# Mutating a minibinder against a bacterial Pleckstrin homology domain-containing protein

The target is a bacterial Pleckstrin homology domain-containing protein from Capnocytophaga ochracea.

Target sequence: MKDIDSITLVNELPKFVLRTNGFDVGIIKKGFFKTEKGDVYKLSLRVNTKPYIKIYHSKNQILFLNYGDSIQTLQLFNNIKTHMK

Starting binder sequence: SIILIILSFEDEIFKFFLEVLEKAKELSSEEFKKLVKEAKEEFKKKVRKKVKEEEGGELSEKEVEEVIKFIESEIEDLALIAYLVYSNS

Backbone model:
Amino acid sequence: MKDIDSITLVNELPKFVLRTNGFDVGIIKKGFFKTEKGDVYKLSLRVNTKPYIKIYHSKNQILFLNYGDSIQTLQLFNNIKTHMK
Amino acid sequence: SIILIILSFEDEIFKFFLEVLEKAKELSSEEFKKLVKEAKEEFKKKVRKKVKEEEGGELSEKEVEEVIKFIESEIEDLALIAYLVYSNS
Repeated sequence: MKDIDSITLVNELPKFVLRTNGFDVGIIKKGFFKTEKGDVYKLSLRVNTKPYIKIYHSKNQILFLNYGDSIQTLQLFNNIKTHMK
Repeated sequence: SIILIILSFEDEIFKFFLEVLEKAKELSSEEFKKLVKEAKEEFKKKVRKKVKEEEGGELSEKEVEEVIKFIESEIEDLALIAYLVYSNS
């Protein structure tokens, strides 16, 4: 079962303790990261620019994404929300 | 640097995503996969061109491949989002 359950804008990220795979170079975090609680989230982030889009999908999966320009991140969020209806 | 090259593509990738959101409503699964595949090839060419023009060959082939993989992963993530949006409709 694959669908988007919800999307939100957040200004804080959980603390990630381990990258399981992907890229972690400078301000960019991309791939799968494990939190202190053991949850694994998919990231596609430029961590130095708030906000971040948090997408709950496929029952129990979470994706965080943004761009390096907060205006573009907001536009992306609004476009996804508009098309979810 | 790898980061600067990656960031320089954000606007084009954003525009690609808007295009995919509009088109995915009307595309078959096969047409959607083809659109994504073609986008990946187009961006790969753009990455190699930009590296030659701006870096003057300073990035190794391994570094160029890392940039390409990153850009391809961006396209795949956005394609996944578009697919999930329309799987609910």

All structures and binding changes here are computed predictions, not laboratory measurements.

## N88A

Introducing N88A is predicted to leave binding intact. Asn88, in the binder's C-terminal tail, rests against target Asp3. Alanine only grazes target Asp3 and Ile4, and binder Ser87 loses its hydrogen bond to the backbone of target Lys2. These tail contacts appear to contribute little. The starting design remains the current lead.

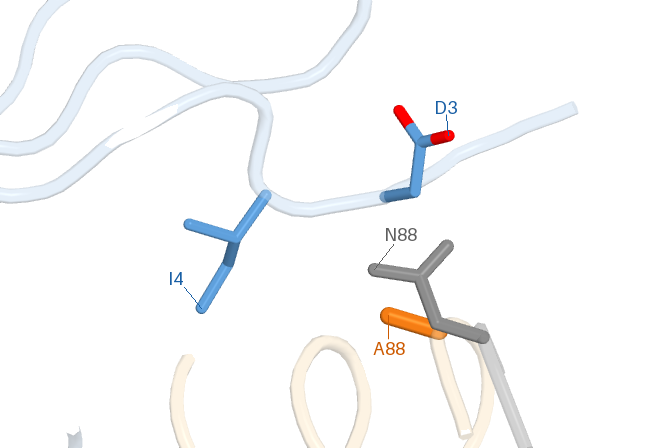
N88A beside target Asp3 and Ile4, with the old side chain gray, the new one orange and target residues blue. In every panel, a dashed line is a polar contact in that particular model; only those that persist from model to model count as bonds in the text.

## E10D

Under E10D, the modelled interaction is favoured. Glu10, in binder helix 1, forms a salt bridge with target Arg46, lies against target Tyr67 and hydrogen bonds to the backbone of target Gly68. Aspartate gives up only the backbone bond, while binder Ile6 gains contact with target Phe23. Carrying the same charge on a shorter side chain may let the helix settle better. E10D is carried forward.

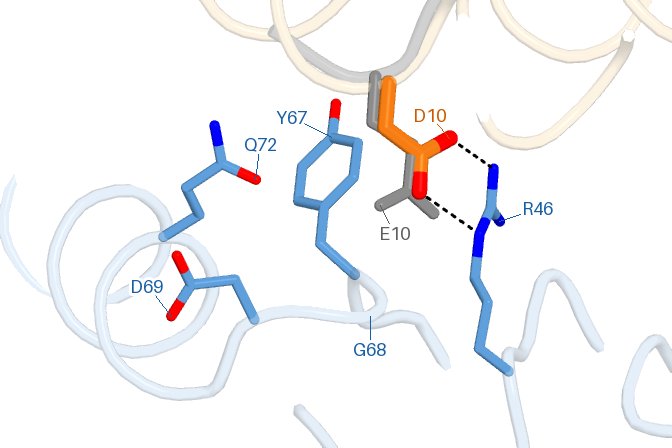
E10D with target Arg46, Tyr67 and Gly68.

## D10Q, I81L and S87T

Were the binder to take on D10Q, I81L and S87T, the expected result would be a large loss of binding. In the current lead, Asp10 pairs with target Arg46, Ile81 in helix 3 nestles among target Ile55, Leu63 and Ile80, and Ser87 bonds to the backbone of target Lys2.

The mutant cannot be placed reliably on the target, so its contacts are unknown. Removing the charge at 10 or shifting the side-chain branch at 81 could be costly, but no mutation is tested alone. None is kept.

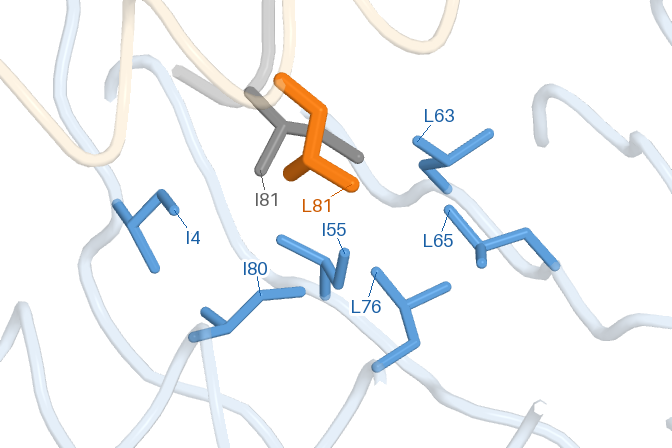
I81L among target Ile4, Ile55, Leu63, Leu65, Leu76 and Ile80.

## I6M and I13L

Introducing I6M and I13L raises predicted binding. Both sit in helix 1 and keep their partners: Met6 lies against target Phe23 and Ile28, and Leu13 only brushes target Tyr67. Elsewhere, binder Asp77 gains a hydrogen bond to target Ser44. Flexible methionine may fit the hydrophobic patch better, though the contacts do not show which mutation helps. Both join the current lead.

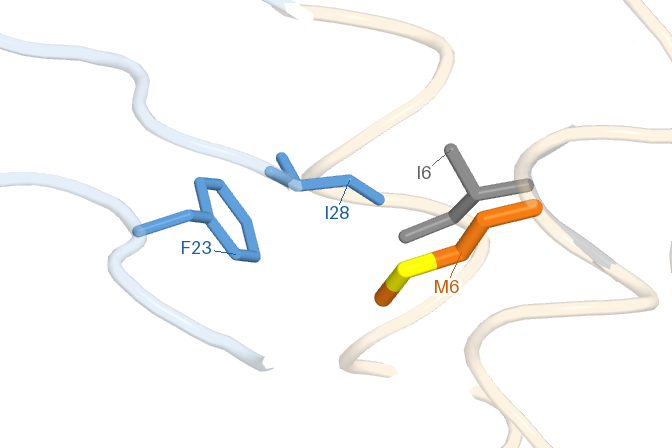
I6M beside target Phe23 and Ile28.

## L18W, L21M and L80G

With L18W, L21M and L80G, interaction is predicted to be strongly disfavoured. In helix 1, Trp18 keeps leucine's contact with target Asn79 and adds target Gln75. Leu21 sits against target Asn79 and His83, whereas Met21 merely skims the former. In helix 3, Gly80 loses a faint contact with target Lys42.

Binder Ile81 and Val85 also part from target Leu65 and Met84, respectively, although other helix 3 contacts form. Looser packing and glycine's tendency to destabilise helices may both contribute. The mutant is set aside.

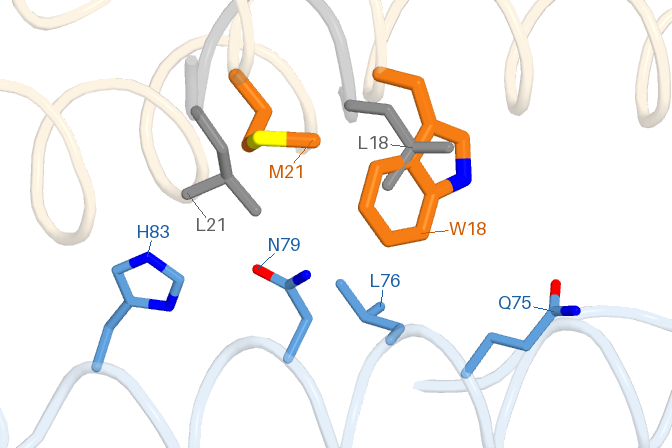
L18W and L21M with target Gln75, Leu76, Asn79 and His83.

## L18I

Were the binder to adopt L18I, computed binding would be about the same. Isoleucine meets target Asn79 just as leucine does, suggesting that this site accepts either branching pattern at this size. The current lead keeps Leu18.

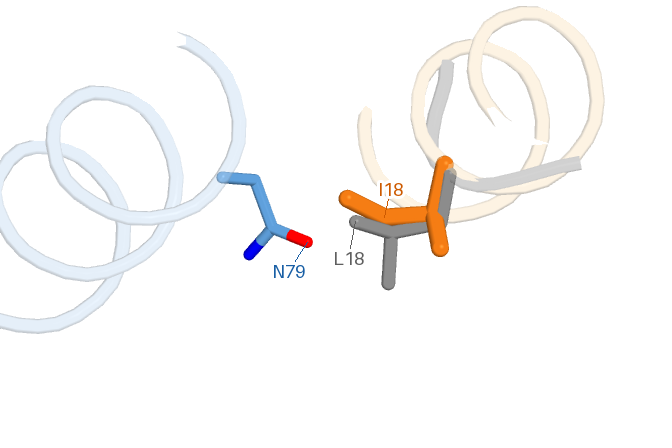
L18I beside target Asn79.

## F14K and F17M

Introducing F14K and F17M is expected to lower binding. Phe14, midway along helix 1, contacts target Tyr67, Gln75 and Leu76. Lysine keeps the first two and hydrogen bonds to Gln75, but loses Leu76. Met17 preserves phenylalanine's contacts with target Leu76 and Ile80.

Putting a charge in place of the ring at 14 is the likelier cause, since a new hydrogen bond need not repay lost hydrophobic packing. The paired change leaves this uncertain, and neither mutation is kept.

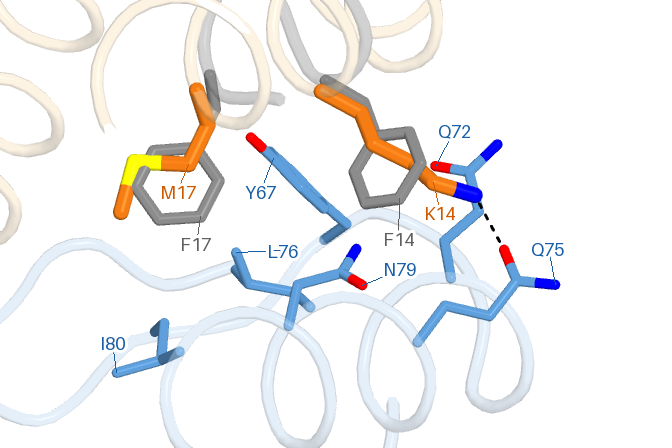
F14K and F17M with target Tyr67, Gln75, Leu76 and Ile80.

## D11S and N88S

Under D11S and N88S, the predicted interaction is essentially unaffected. Asp11 in helix 1 hydrogen bonds to target Gln72, which serine hardly reaches, and Ser88 loses the tail's contact with target Asp3. Both interactions seem dispensable, perhaps because water can satisfy these polar groups instead. The current lead stands.

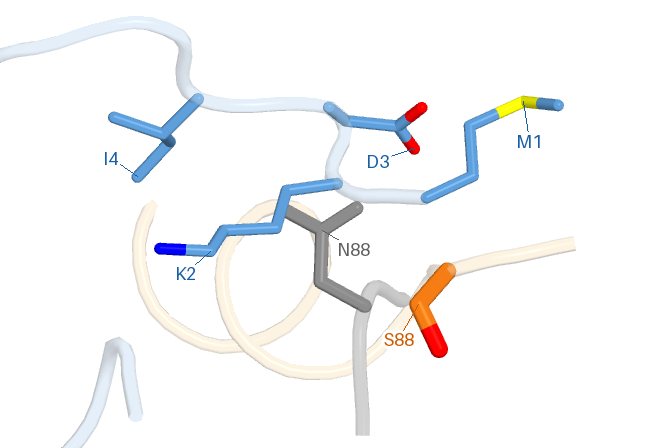
N88S near target Met1, Lys2, Asp3 and Ile4.

## S89N

Were the binder to carry S89N, no real change in binding would be expected. This is its last residue, and neither serine nor asparagine holds a lasting contact with the target. Ser89 stays.

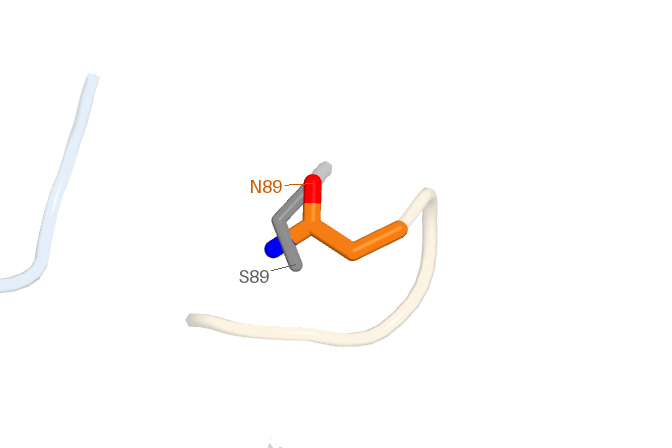
S89N, with no target residue close enough to draw.

## I3L

Introducing I3L leaves modelled binding much as it is. Near the start of helix 1, Ile3 leans on target Val25, while leucine leans on target Ile28 instead. Exchanging one hydrophobic partner for another looks like an even trade, and Ile3 is retained.

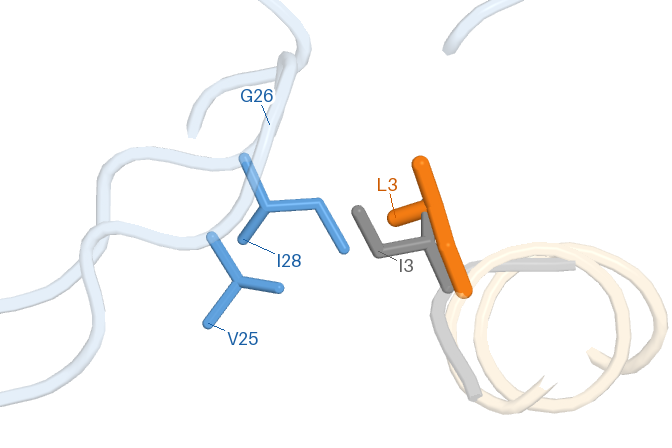
I3L with target Val25, Gly26 and Ile28.

## L21Y

Under L21Y, the computed interaction is strongly disfavoured. Tyrosine keeps leucine's contact with target His83 and adds a hydrogen bond to it, but no longer lies against target Asn79. Its binder neighbours lose contacts too: Phe17 with target Ile80, Leu18 with target Asn79, and Glu22 its hydrogen bond to target His83. The bulky ring probably disturbs how helix 1 lies along the target helix. Leu21 stays.

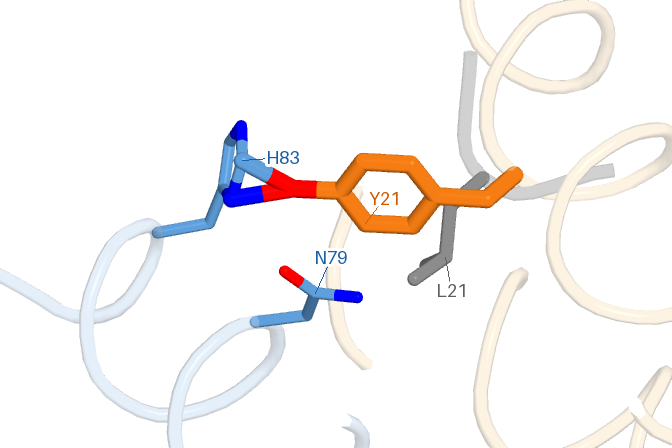
L21Y beside target Asn79 and His83.

## K69S

Were the binder to take on K69S, predicted binding would hold steady. Lysine and serine at this helix 3 position both make only glancing contact with target Phe23, so neither length nor charge seems important here. The mutation is not carried forward.

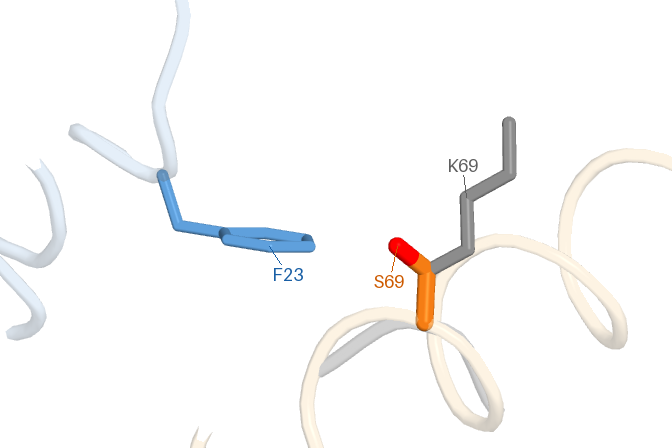
K69S near target Phe23.

## F14L, S73D and E74W

Introducing F14L, S73D and E74W is predicted to lower binding sharply. Glu74 in helix 3 forms salt bridges with target Lys30 and Arg46 and a hydrogen bond with target Ser44. Tryptophan replaces these with packing against target Ser44, Leu65, Asn66 and Tyr67. Asp73 trades serine's hydrogen bond to target Lys30 for salt bridges with target Lys30 and Lys42.

Binder Leu14 keeps phenylalanine's partners, adding target Gln72 and a backbone hydrogen bond with target Tyr67, while binder Phe70 loses target Phe23. The new contacts may fail to replace a well-placed acid at 74, or the missing ring at 14 may be responsible. The current lead is unchanged.

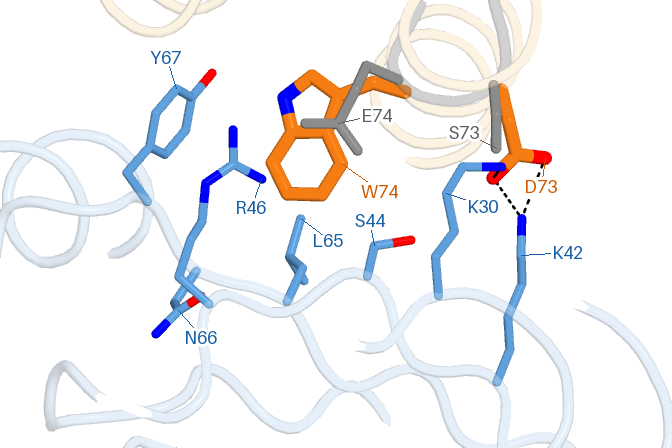
S73D and E74W with target Lys30, Lys42, Ser44, Arg46 and Tyr67.

## F14L and N88L

With F14L and N88L, interaction is expected to be heavily disfavoured. Binder Leu14 still meets target Tyr67 and Leu76 but exchanges target Gln75 for Gln72. Leu88 loses the tail's contact with target Asp3.

Earlier mutants shed that tail contact without penalty, so suspicion falls on F14L: leucine lacks the broad, flat face of phenylalanine. An effect of leucine at 88 cannot be excluded, however. Neither is kept.

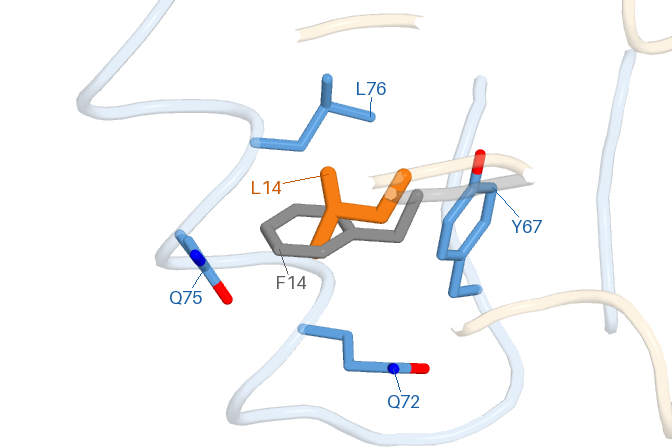
F14L among target Tyr67, Gln72, Gln75 and Leu76.

## G57E and N88S

Were the binder to acquire G57E and N88S, modelled binding would scarcely change. Loop position 57 has no stable target partner as either glycine or glutamate, and Ser88 this time stays against target Asp3. Binder Ser73 loses its hydrogen bond to target Lys30, and binder Leu84 its contact with target Asp3, at no apparent cost. The current lead stands.

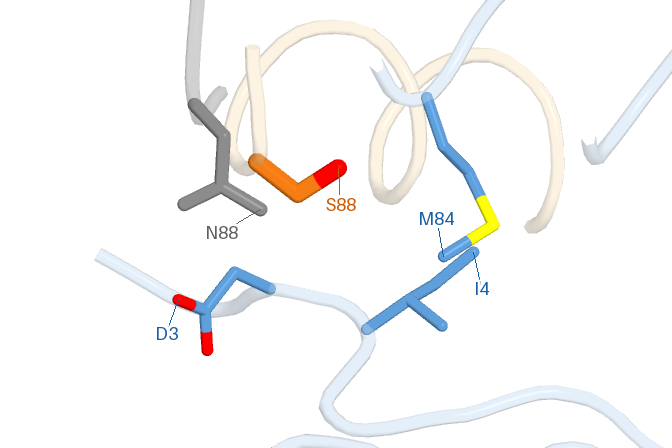
N88S with target Asp3, Ile4 and Met84.

## E22D, K52R and L78I

Introducing E22D, K52R and L78I greatly raises predicted binding. The mutated residues' own contacts do not explain why. Asp22 in helix 1 hydrogen bonds to target His83 as glutamate does, position 52 in helix 2 still has no steady partner, and position 78 in helix 3 still only grazes target Tyr67.

The changes appear nearby. Binder Phe17 moves from target Ile80 to target Leu65 and Tyr67. Binder Leu21 loosens from target Asn79 and gains a backbone hydrogen bond with target His83, while binder Ile81 loses target Ile80. This suggests a reseating of the helices that cannot be assigned to any one mutation. All three are carried forward.

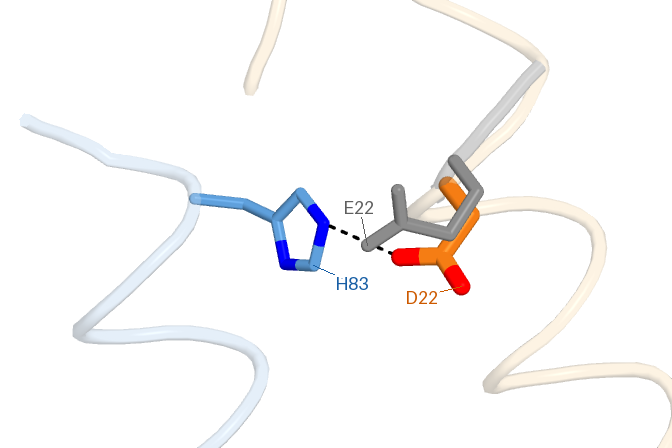
E22D beside target His83.

## F17E and E66Y

Under F17E and E66Y, interaction is predicted to be favoured. Binder Phe17 lies against target Leu65, Tyr67 and Leu76; glutamate keeps the Leu76 contact and hydrogen bonds to Tyr67. In helix 3, Glu66 hardly reaches target Phe23, whereas tyrosine settles against it.

Binder Leu13 and Ser73 gain backbone hydrogen bonds with target Tyr67 and Lys30, respectively, while binder Leu21 loses its bond with target His83. The polar contact at 17, the aromatic pairing at 66, or both may explain the gain. Both mutations enter the current lead.

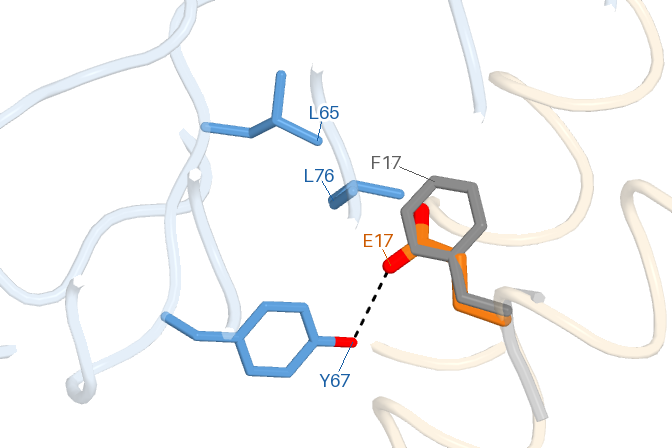
F17E with target Leu65, Tyr67 and Leu76.

## L21F

Were the binder to take on L21F, the predicted result would be a loss of binding. Binder Leu21 now only brushes target Leu76, Asn79, Ile80 and His83, and phenylalanine presses against all but Asn79. Yet binder Phe14 loses target Leu76, binder Leu18 loses target Asn79, and binder Leu13 loses its backbone bond with target Tyr67. As with tyrosine, a ring here seems to gain contacts at its neighbours' expense. Leu21 is retained.

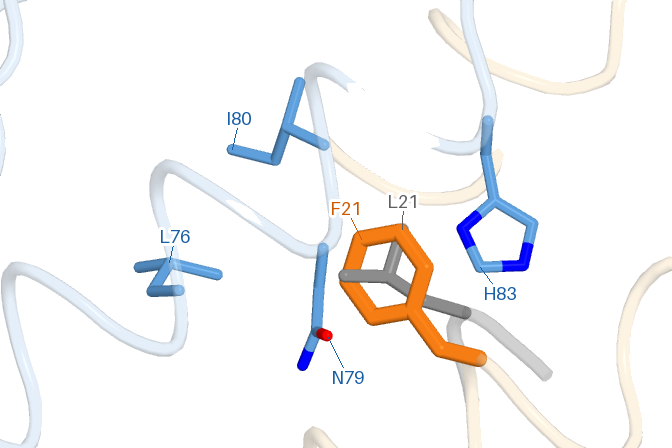
L21F among target Leu76, Asn79, Ile80 and His83.

## The final design

The best design overall carries I6M, E10D, I13L, F17E, E22D, K52R, E66Y and L78I, and its predicted binding is far better than that of the starting design.

Final sequence: SIILIMLSFDDELFKFELEVLDKAKELSSEEFKKLVKEAKEEFKKKVRKKVREEEGGELSEKEVEYVIKFIESEIEDIALIAYLVYSNS

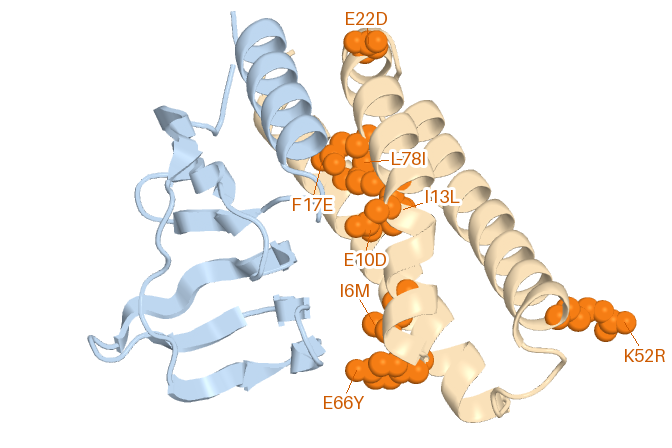
The final complex, with the target pale blue, the binder pale orange and side chains that differ from the start as orange spheres.

## What this target wants from a binder

The predictions favour an interface built from binder helices 1 and 3, with acids facing the target's basic residues. Binder Asp10 pairs with target Arg46, Glu74 with target Lys30 and Arg46, and Asp77 with target Lys30 and Lys42. Aspartate over glutamate at 10 is the only gain traced to a single mutation.

Around these charges, the models favour hydrophobic packing. Binder Ile3, Met6, Leu7, Tyr66 and Phe70 cover the target patch formed by Phe23, Val25, Ile27 and Ile28. Binder Phe14 lies across target Tyr67 and Leu76, and binder Ile81 meets target Leu63, Leu65 and Ile80. Hydrogen-bonding acids suit binder positions 17 and 22, facing target Tyr67 and His83, although Glu17 and Asp22 each arrive with other mutations.

The predictions argue against aromatic rings at binder position 21, where leucine fares best. Every mutant that replaces Phe14, removes the acid at 10 or 74, or puts glycine at 80 also fares worse, though always alongside other changes. Binder positions 3, 11, 57, 69 and 89 tolerate the substitutions tried, as do 18 with isoleucine and 88 with small residues, but none of these brings a predicted gain.